A lone tyrosine, with acidic residues on either side, sits on a strand at the centre of this site on pantoate–beta-alanine ligase from unclassified Verrucomicrobiota. The binder is an antibody Fv.

Target: MVLHKALLAAANASEKSARDIVDLARKMIGAAPLAQIDYVELVDAETLQPVEMVRPNSLLALAVFFGKTRLIDNILLA

Starting design: VH: QVQLQQPGAELVKPGASVRLSCKASGYSFYNDYIYWVRQRPGQGLQSIGGITFYDGKINFNERFKTKATLTVDKSSSIAYLQLNSLTSEDSAVYYCTRRRFGISDRGFAYWGQGTLVTVSA VL: DIQMTQTTSSLSASLGDRVTISCRASQDISNGLNWYQQKPDGTVKLLIYYTSKLYSGVSSRFSGSGSGTDYSLTIKNLEQEDIATYFCQQSEGIIKTFGGGTKLEIK

All structures and outcomes here are computed rather than measured, so the predicted effects on binding may be mistaken. Binder residues are marked heavy or light and numbered sequentially along each chain; unmarked residues are the target's.

## Round 1

Problem: Heavy Y30 rests against A18, V22 and E41, heavy Y54 hydrogen-bonds to R19 and D23, and heavy F29 has no lasting contact. What does heavy F29L/Y30K/Y54E do?

Solution: It is predicted to impair binding and is dropped. No reliable pose emerges, so blaming the lost tyrosine contacts is only an inference.

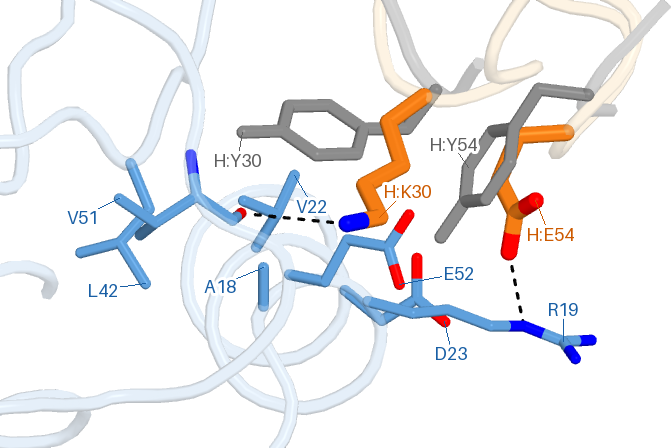
Heavy Y30K/Y54E near A18, R19, V22 and D23, with old side chains gray, new ones orange and target residues blue. These views use one predicted model apiece and draw its polar contacts as dashes; a bond that most other predictions lack is treated as absent in the text.

## Round 2

Problem: Heavy G102 grazes Y39 and E41, while heavy S104 hydrogen-bonds to E41 and touches P50. How does heavy G102A/S104Y fare?

Solution: It is predicted to be neutral, so the start remains the working design. The alanine meets Y39 and bonds to E41 through its backbone, and the tyrosine reaches L48, perhaps just repaying the serine's lost bonds.

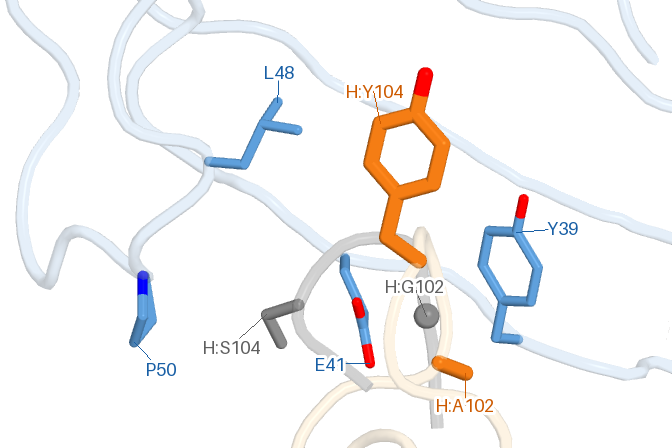
Heavy G102A/S104Y with Y39, E41, L48 and P50.

## Round 3

Problem: Heavy R100 touches P50, light G93 brushes F65, and light K96 salt-bridges D38. What follows from heavy R100S with light G93I/K96H?

Solution: The prediction is about level, and nothing is kept. The serine and histidine lose their partners, but the pose shifts and heavy Y27 takes over P50, possibly compensating.

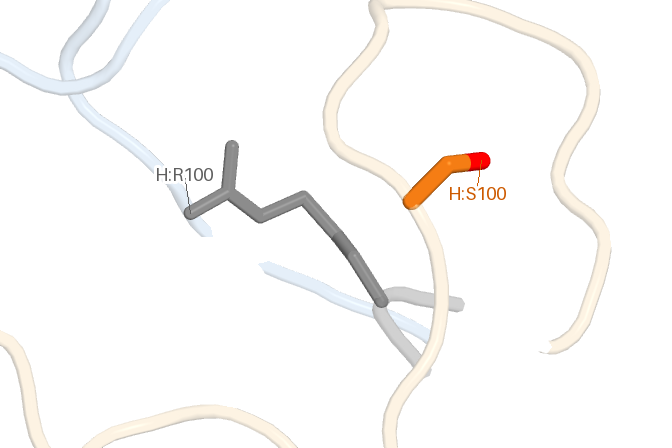
Heavy R100S, with the old binder laid onto the new pose.

## Round 4

Problem: Heavy Y54 bonds to D23 and the R19 backbone, while heavy I58 has no steady partner. What about heavy Y54F/I58T?

Solution: This comes out ahead in the prediction and becomes the working design. The phenylalanine lies against R26 and K27, whose long hydrocarbon stems plausibly suit a ring without a hydroxyl. The threonine only grazes Q36, though its share cannot be separated.

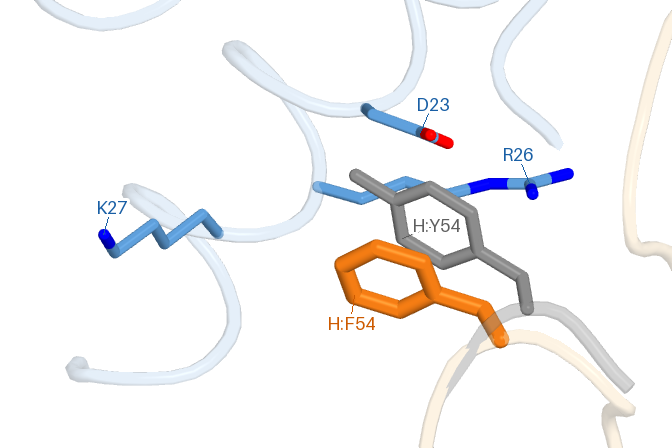
Heavy Y54F with D23, R26 and K27, the old binder overlaid on the new pose.

## Round 5

Problem: Heavy F29 skims R19, heavy Y33 bonds to the I37 backbone, and heavy I103 contacts Y39, V43 and A61. What happens when heavy F29S/Y33N/I103V shrinks all three?

Solution: The replacements are predicted to improve binding and are carried forward. The serine's backbone bonds to R26, the asparagine bonds to the I37 and D38 backbones, and the valine nestles against Y39, E41 and L48. Smaller side chains may let the loops settle along the strand.

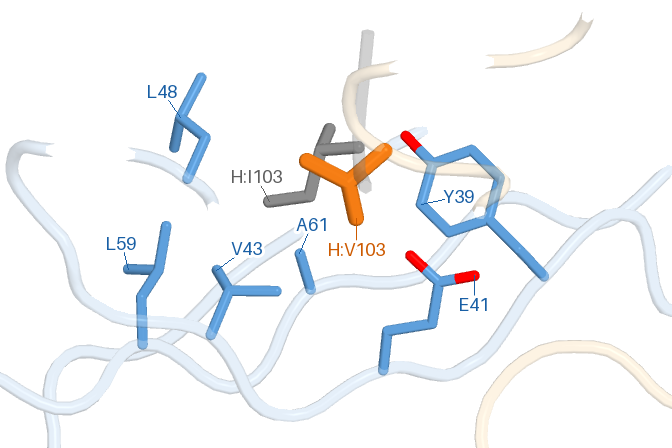
Heavy I103V with Y39, E41, V43, L48 and A61.

## Round 6

Problem: Heavy D32 salt-bridges R26, and light I94 leans on Q36 and F65. How does heavy D32L with light I94L compare?

Solution: It is a poorer predicted binder and is set aside. Light L94 keeps both partners, so the likelier cost is the lost salt bridge, along with several heavy Y30 contacts.

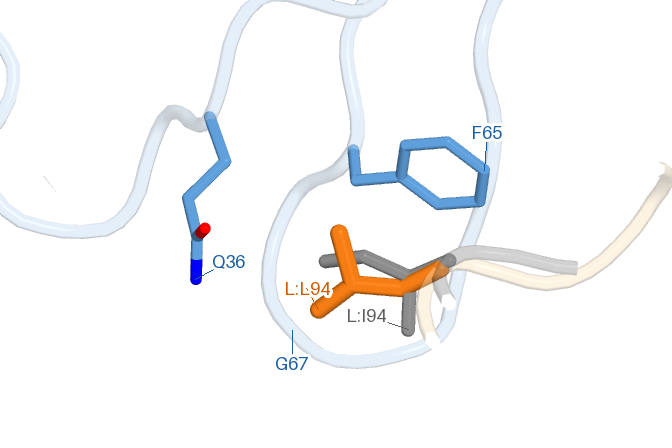
Light I94L with Q36, F65 and G67.

## Round 7

Problem: Heavy S29 bonds to R26, heavy N33 holds the strand backbone, and heavy F54 covers D23, R26 and K27. What does heavy S29T/N33Q/F54I bring?

Solution: It is computed to be strongly unfavorable and is dropped. The pose shifts, and although the isoleucine still meets the helix, the threonine and glutamine disengage. Glutamine may be too long to reproduce asparagine's bonds.

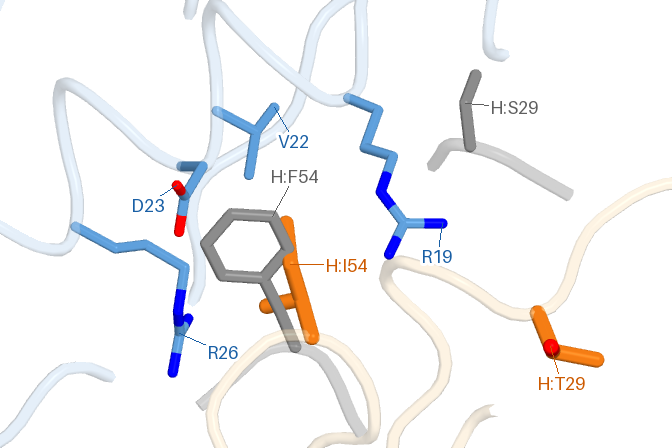
Heavy S29T/F54I with R19, D23 and R26, the old binder overlaid on the new pose.

## Round 8

Problem: Heavy N33 bonds to the I37 and D38 backbones, and heavy S104 to that of L48. Where does heavy N33D/S104A land?

Solution: It comes out far behind in the prediction and is discarded. The alanine still touches L48, but all those hydrogen bonds vanish. Aspartate lacks asparagine's donor group and is probably repelled by D38.

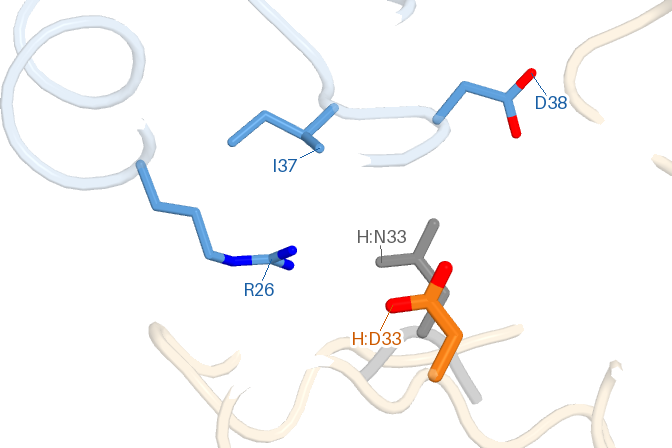
Heavy N33D with R26, I37 and D38.

## Round 9

Problem: Heavy F54 lies on the helix, and heavy R99 grips D38 by a salt bridge and a bond to its backbone. What is expected of heavy F54Y/R99H?

Solution: It is predicted to impair binding greatly and is not kept. The tyrosine retains R26 and K27, whereas the histidine hardly reaches D38. That shorter, mostly uncharged side chain seems the likelier cause.

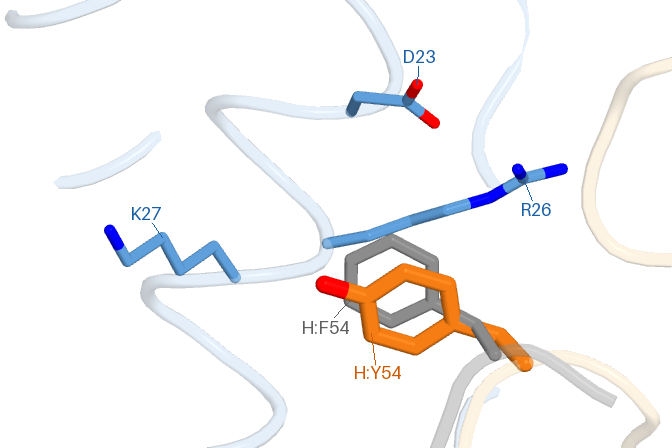
Heavy F54Y with D23, R26 and K27.

## Round 10

Problem: Light G32 has no steady partner, and light E92 now only brushes F65 and R70. What does light G32E/E92M change?

Solution: The pair is predicted to be beneficial and joins the working design. Light E32 salt-bridges R70 while the methionine stays marginal, suggesting that the negative charge is now better placed. Heavy N59 and heavy R106 also gain bonds to Q36 and Y39, respectively.

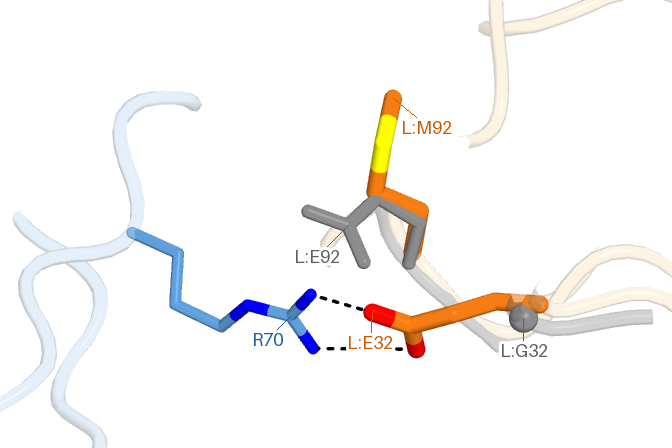
Light G32E/E92M with R70.

## Round 11

Problem: Heavy D32 touches R26, heavy F101 rests on P50, and heavy S28 is unengaged. How does heavy S28T/D32Y/F101G do?

Solution: It is computed to be unfavorable, and the working design stands. The tyrosine meets E41 instead of R26, and the glycine scarcely reaches P50. Losing the fit of an aromatic ring against proline may contribute.

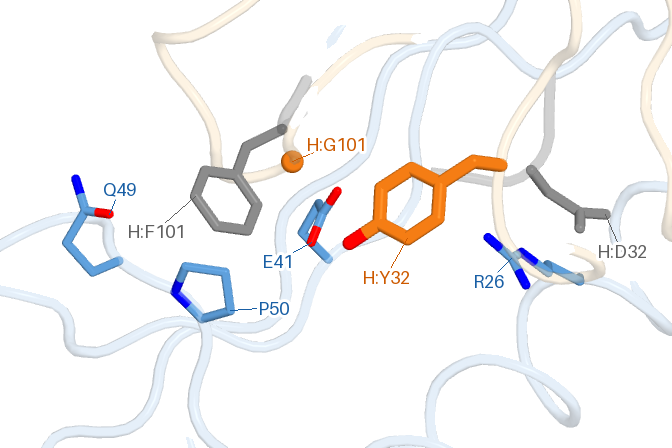
Heavy D32Y/F101G with R26, E41, Q49 and P50.

## Round 12

Problem: Heavy T52 skims I37, heavy F101 covers P50, and heavy D105 has no lasting contact. What about heavy T52N/F101G/D105G?

Solution: It comes out behind in the prediction and is dropped. Contact with P50 fades, and heavy R99 swaps D38 for E41. Two more glycines may loosen the loop that positions this arginine.

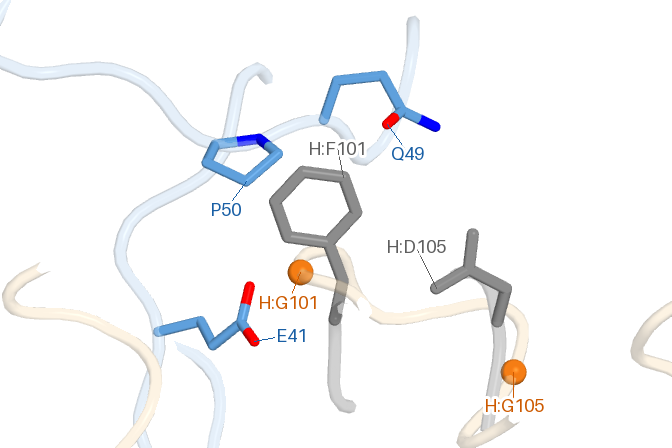
Heavy F101G/D105G with E41, Q49 and P50.

## Round 13

Problem: Heavy N31 grazes R26 and E41, while heavy S28 and heavy I34 are unengaged. What results from heavy S28T/N31D/I34M?

Solution: Predicted binding is about unchanged, and the replacements are not adopted. The aspartate only brushes D38 and E41 and the others stay free, so these positions probably matter little.

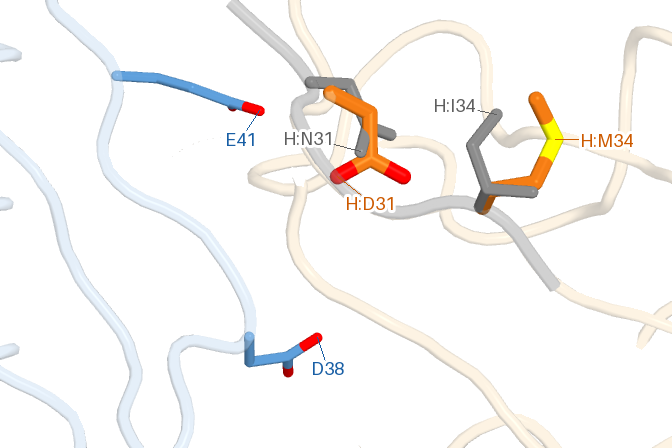
Heavy N31D/I34M with D38 and E41.

## Round 14

Problem: Heavy N59 bonds to Q36, heavy F101 contacts P50, and light E32 pairs with R70. How does heavy N59F/F101V with light E32R fare?

Solution: It is a much poorer predicted binder and is discarded. The valine keeps P50, but the Q36 bond disappears and the new arginine faces R70, probably turning attraction into repulsion.

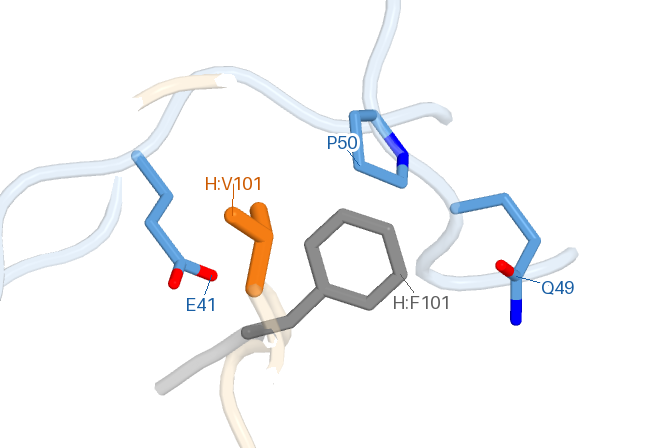
Heavy F101V with E41, Q49 and P50.

## Round 15

Problem: Heavy T58 bonds to Q36 through its own backbone, and heavy R99 holds D38. What does heavy T58D/R99D do?

Solution: It is predicted to be strongly deleterious and is not kept. The Q36 bond survives, but heavy D99 puts a negative charge beside D38, the likely source of the penalty.

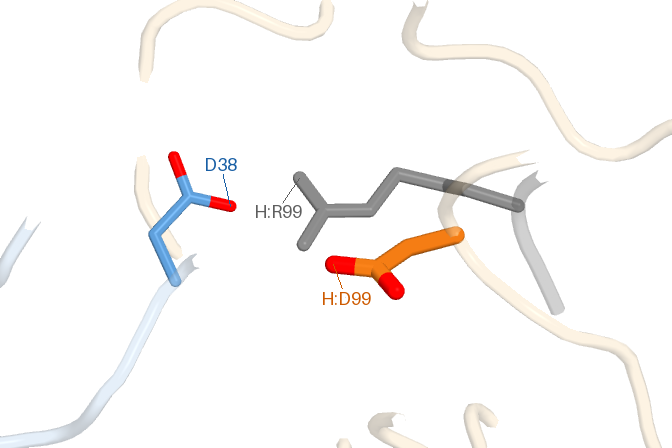
Heavy R99D with D38, the old binder overlaid on the new pose.

## Round 16

Problem: Heavy F54 spans D23, R26 and K27, and heavy R106 bonds to Y39 while lying near the like-charged R70. Where does heavy F54R/R106Y lead?

Solution: It falls far behind in the prediction and is dropped. Heavy R54 keeps only R26, and heavy Y106 gives up Y39. An arginine probably suits the basic helix face poorly, though either replacement could be responsible.

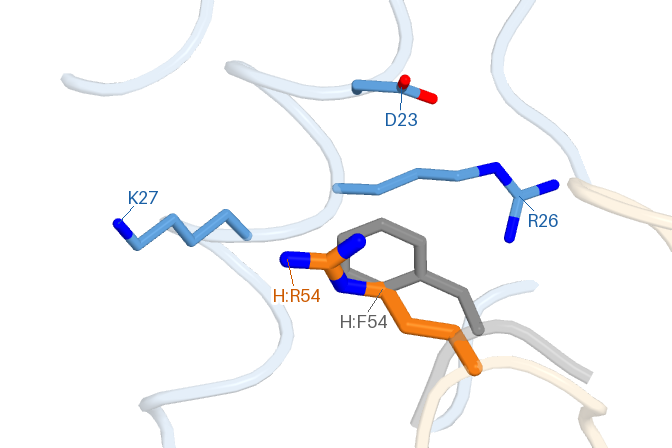
Heavy F54R with D23, R26 and K27.

## What the target wants

The best design combines heavy F29S/Y33N/Y54F/I58T/I103V with light G32E/E92M. It is a far better predicted binder than the start, with a confidently modelled interface.

Final design: VH: QVQLQQPGAELVKPGASVRLSCKASGYSSYNDNIYWVRQRPGQGLQSIGGITFFDGKTNFNERFKTKATLTVDKSSSIAYLQLNSLTSEDSAVYYCTRRRFGVSDRGFAYWGQGTLVTVSA VL: DIQMTQTTSSLSASLGDRVTISCRASQDISNELNWYQQKPDGTVKLLIYYTSKLYSGVSSRFSGSGSGTDYSLTIKNLEQEDIATYFCQQSMGIIKTFGGGTKLEIK

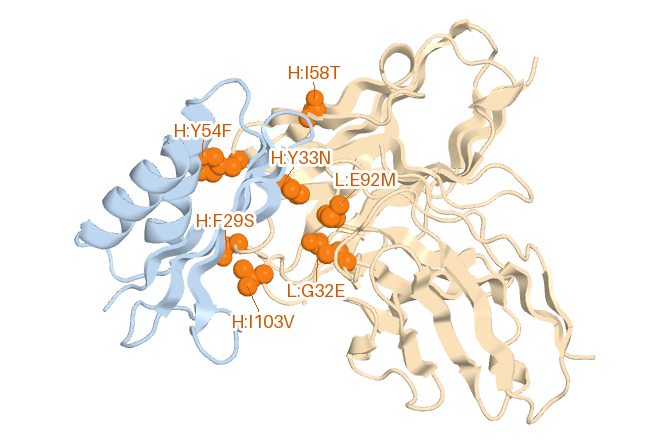
The final complex, target pale blue and binder pale orange, with side chains that differ from the start as orange spheres.

Because replacements always come in groups, each position's role is inferred. Along the strand, the predictions favor hydrogen-bond donors and complementary charge: heavy N33 for the I37 and D38 backbones, heavy R99 for D38, heavy N59 for Q36 and heavy R106 for Y39. Compact, nonpolar heavy V103 fits beside Y39 and L48.

Around that core, they favor aromatic rings, with heavy F54 on the helix and heavy Y30 and heavy F101 at P50. They also favor acids facing the arginines, heavy D32 at R26 and light E32 at R70.

The predictions disfavor acids at heavy 33 or 99, a charge at heavy 54, a positive charge at light 32 and glycine at heavy 101.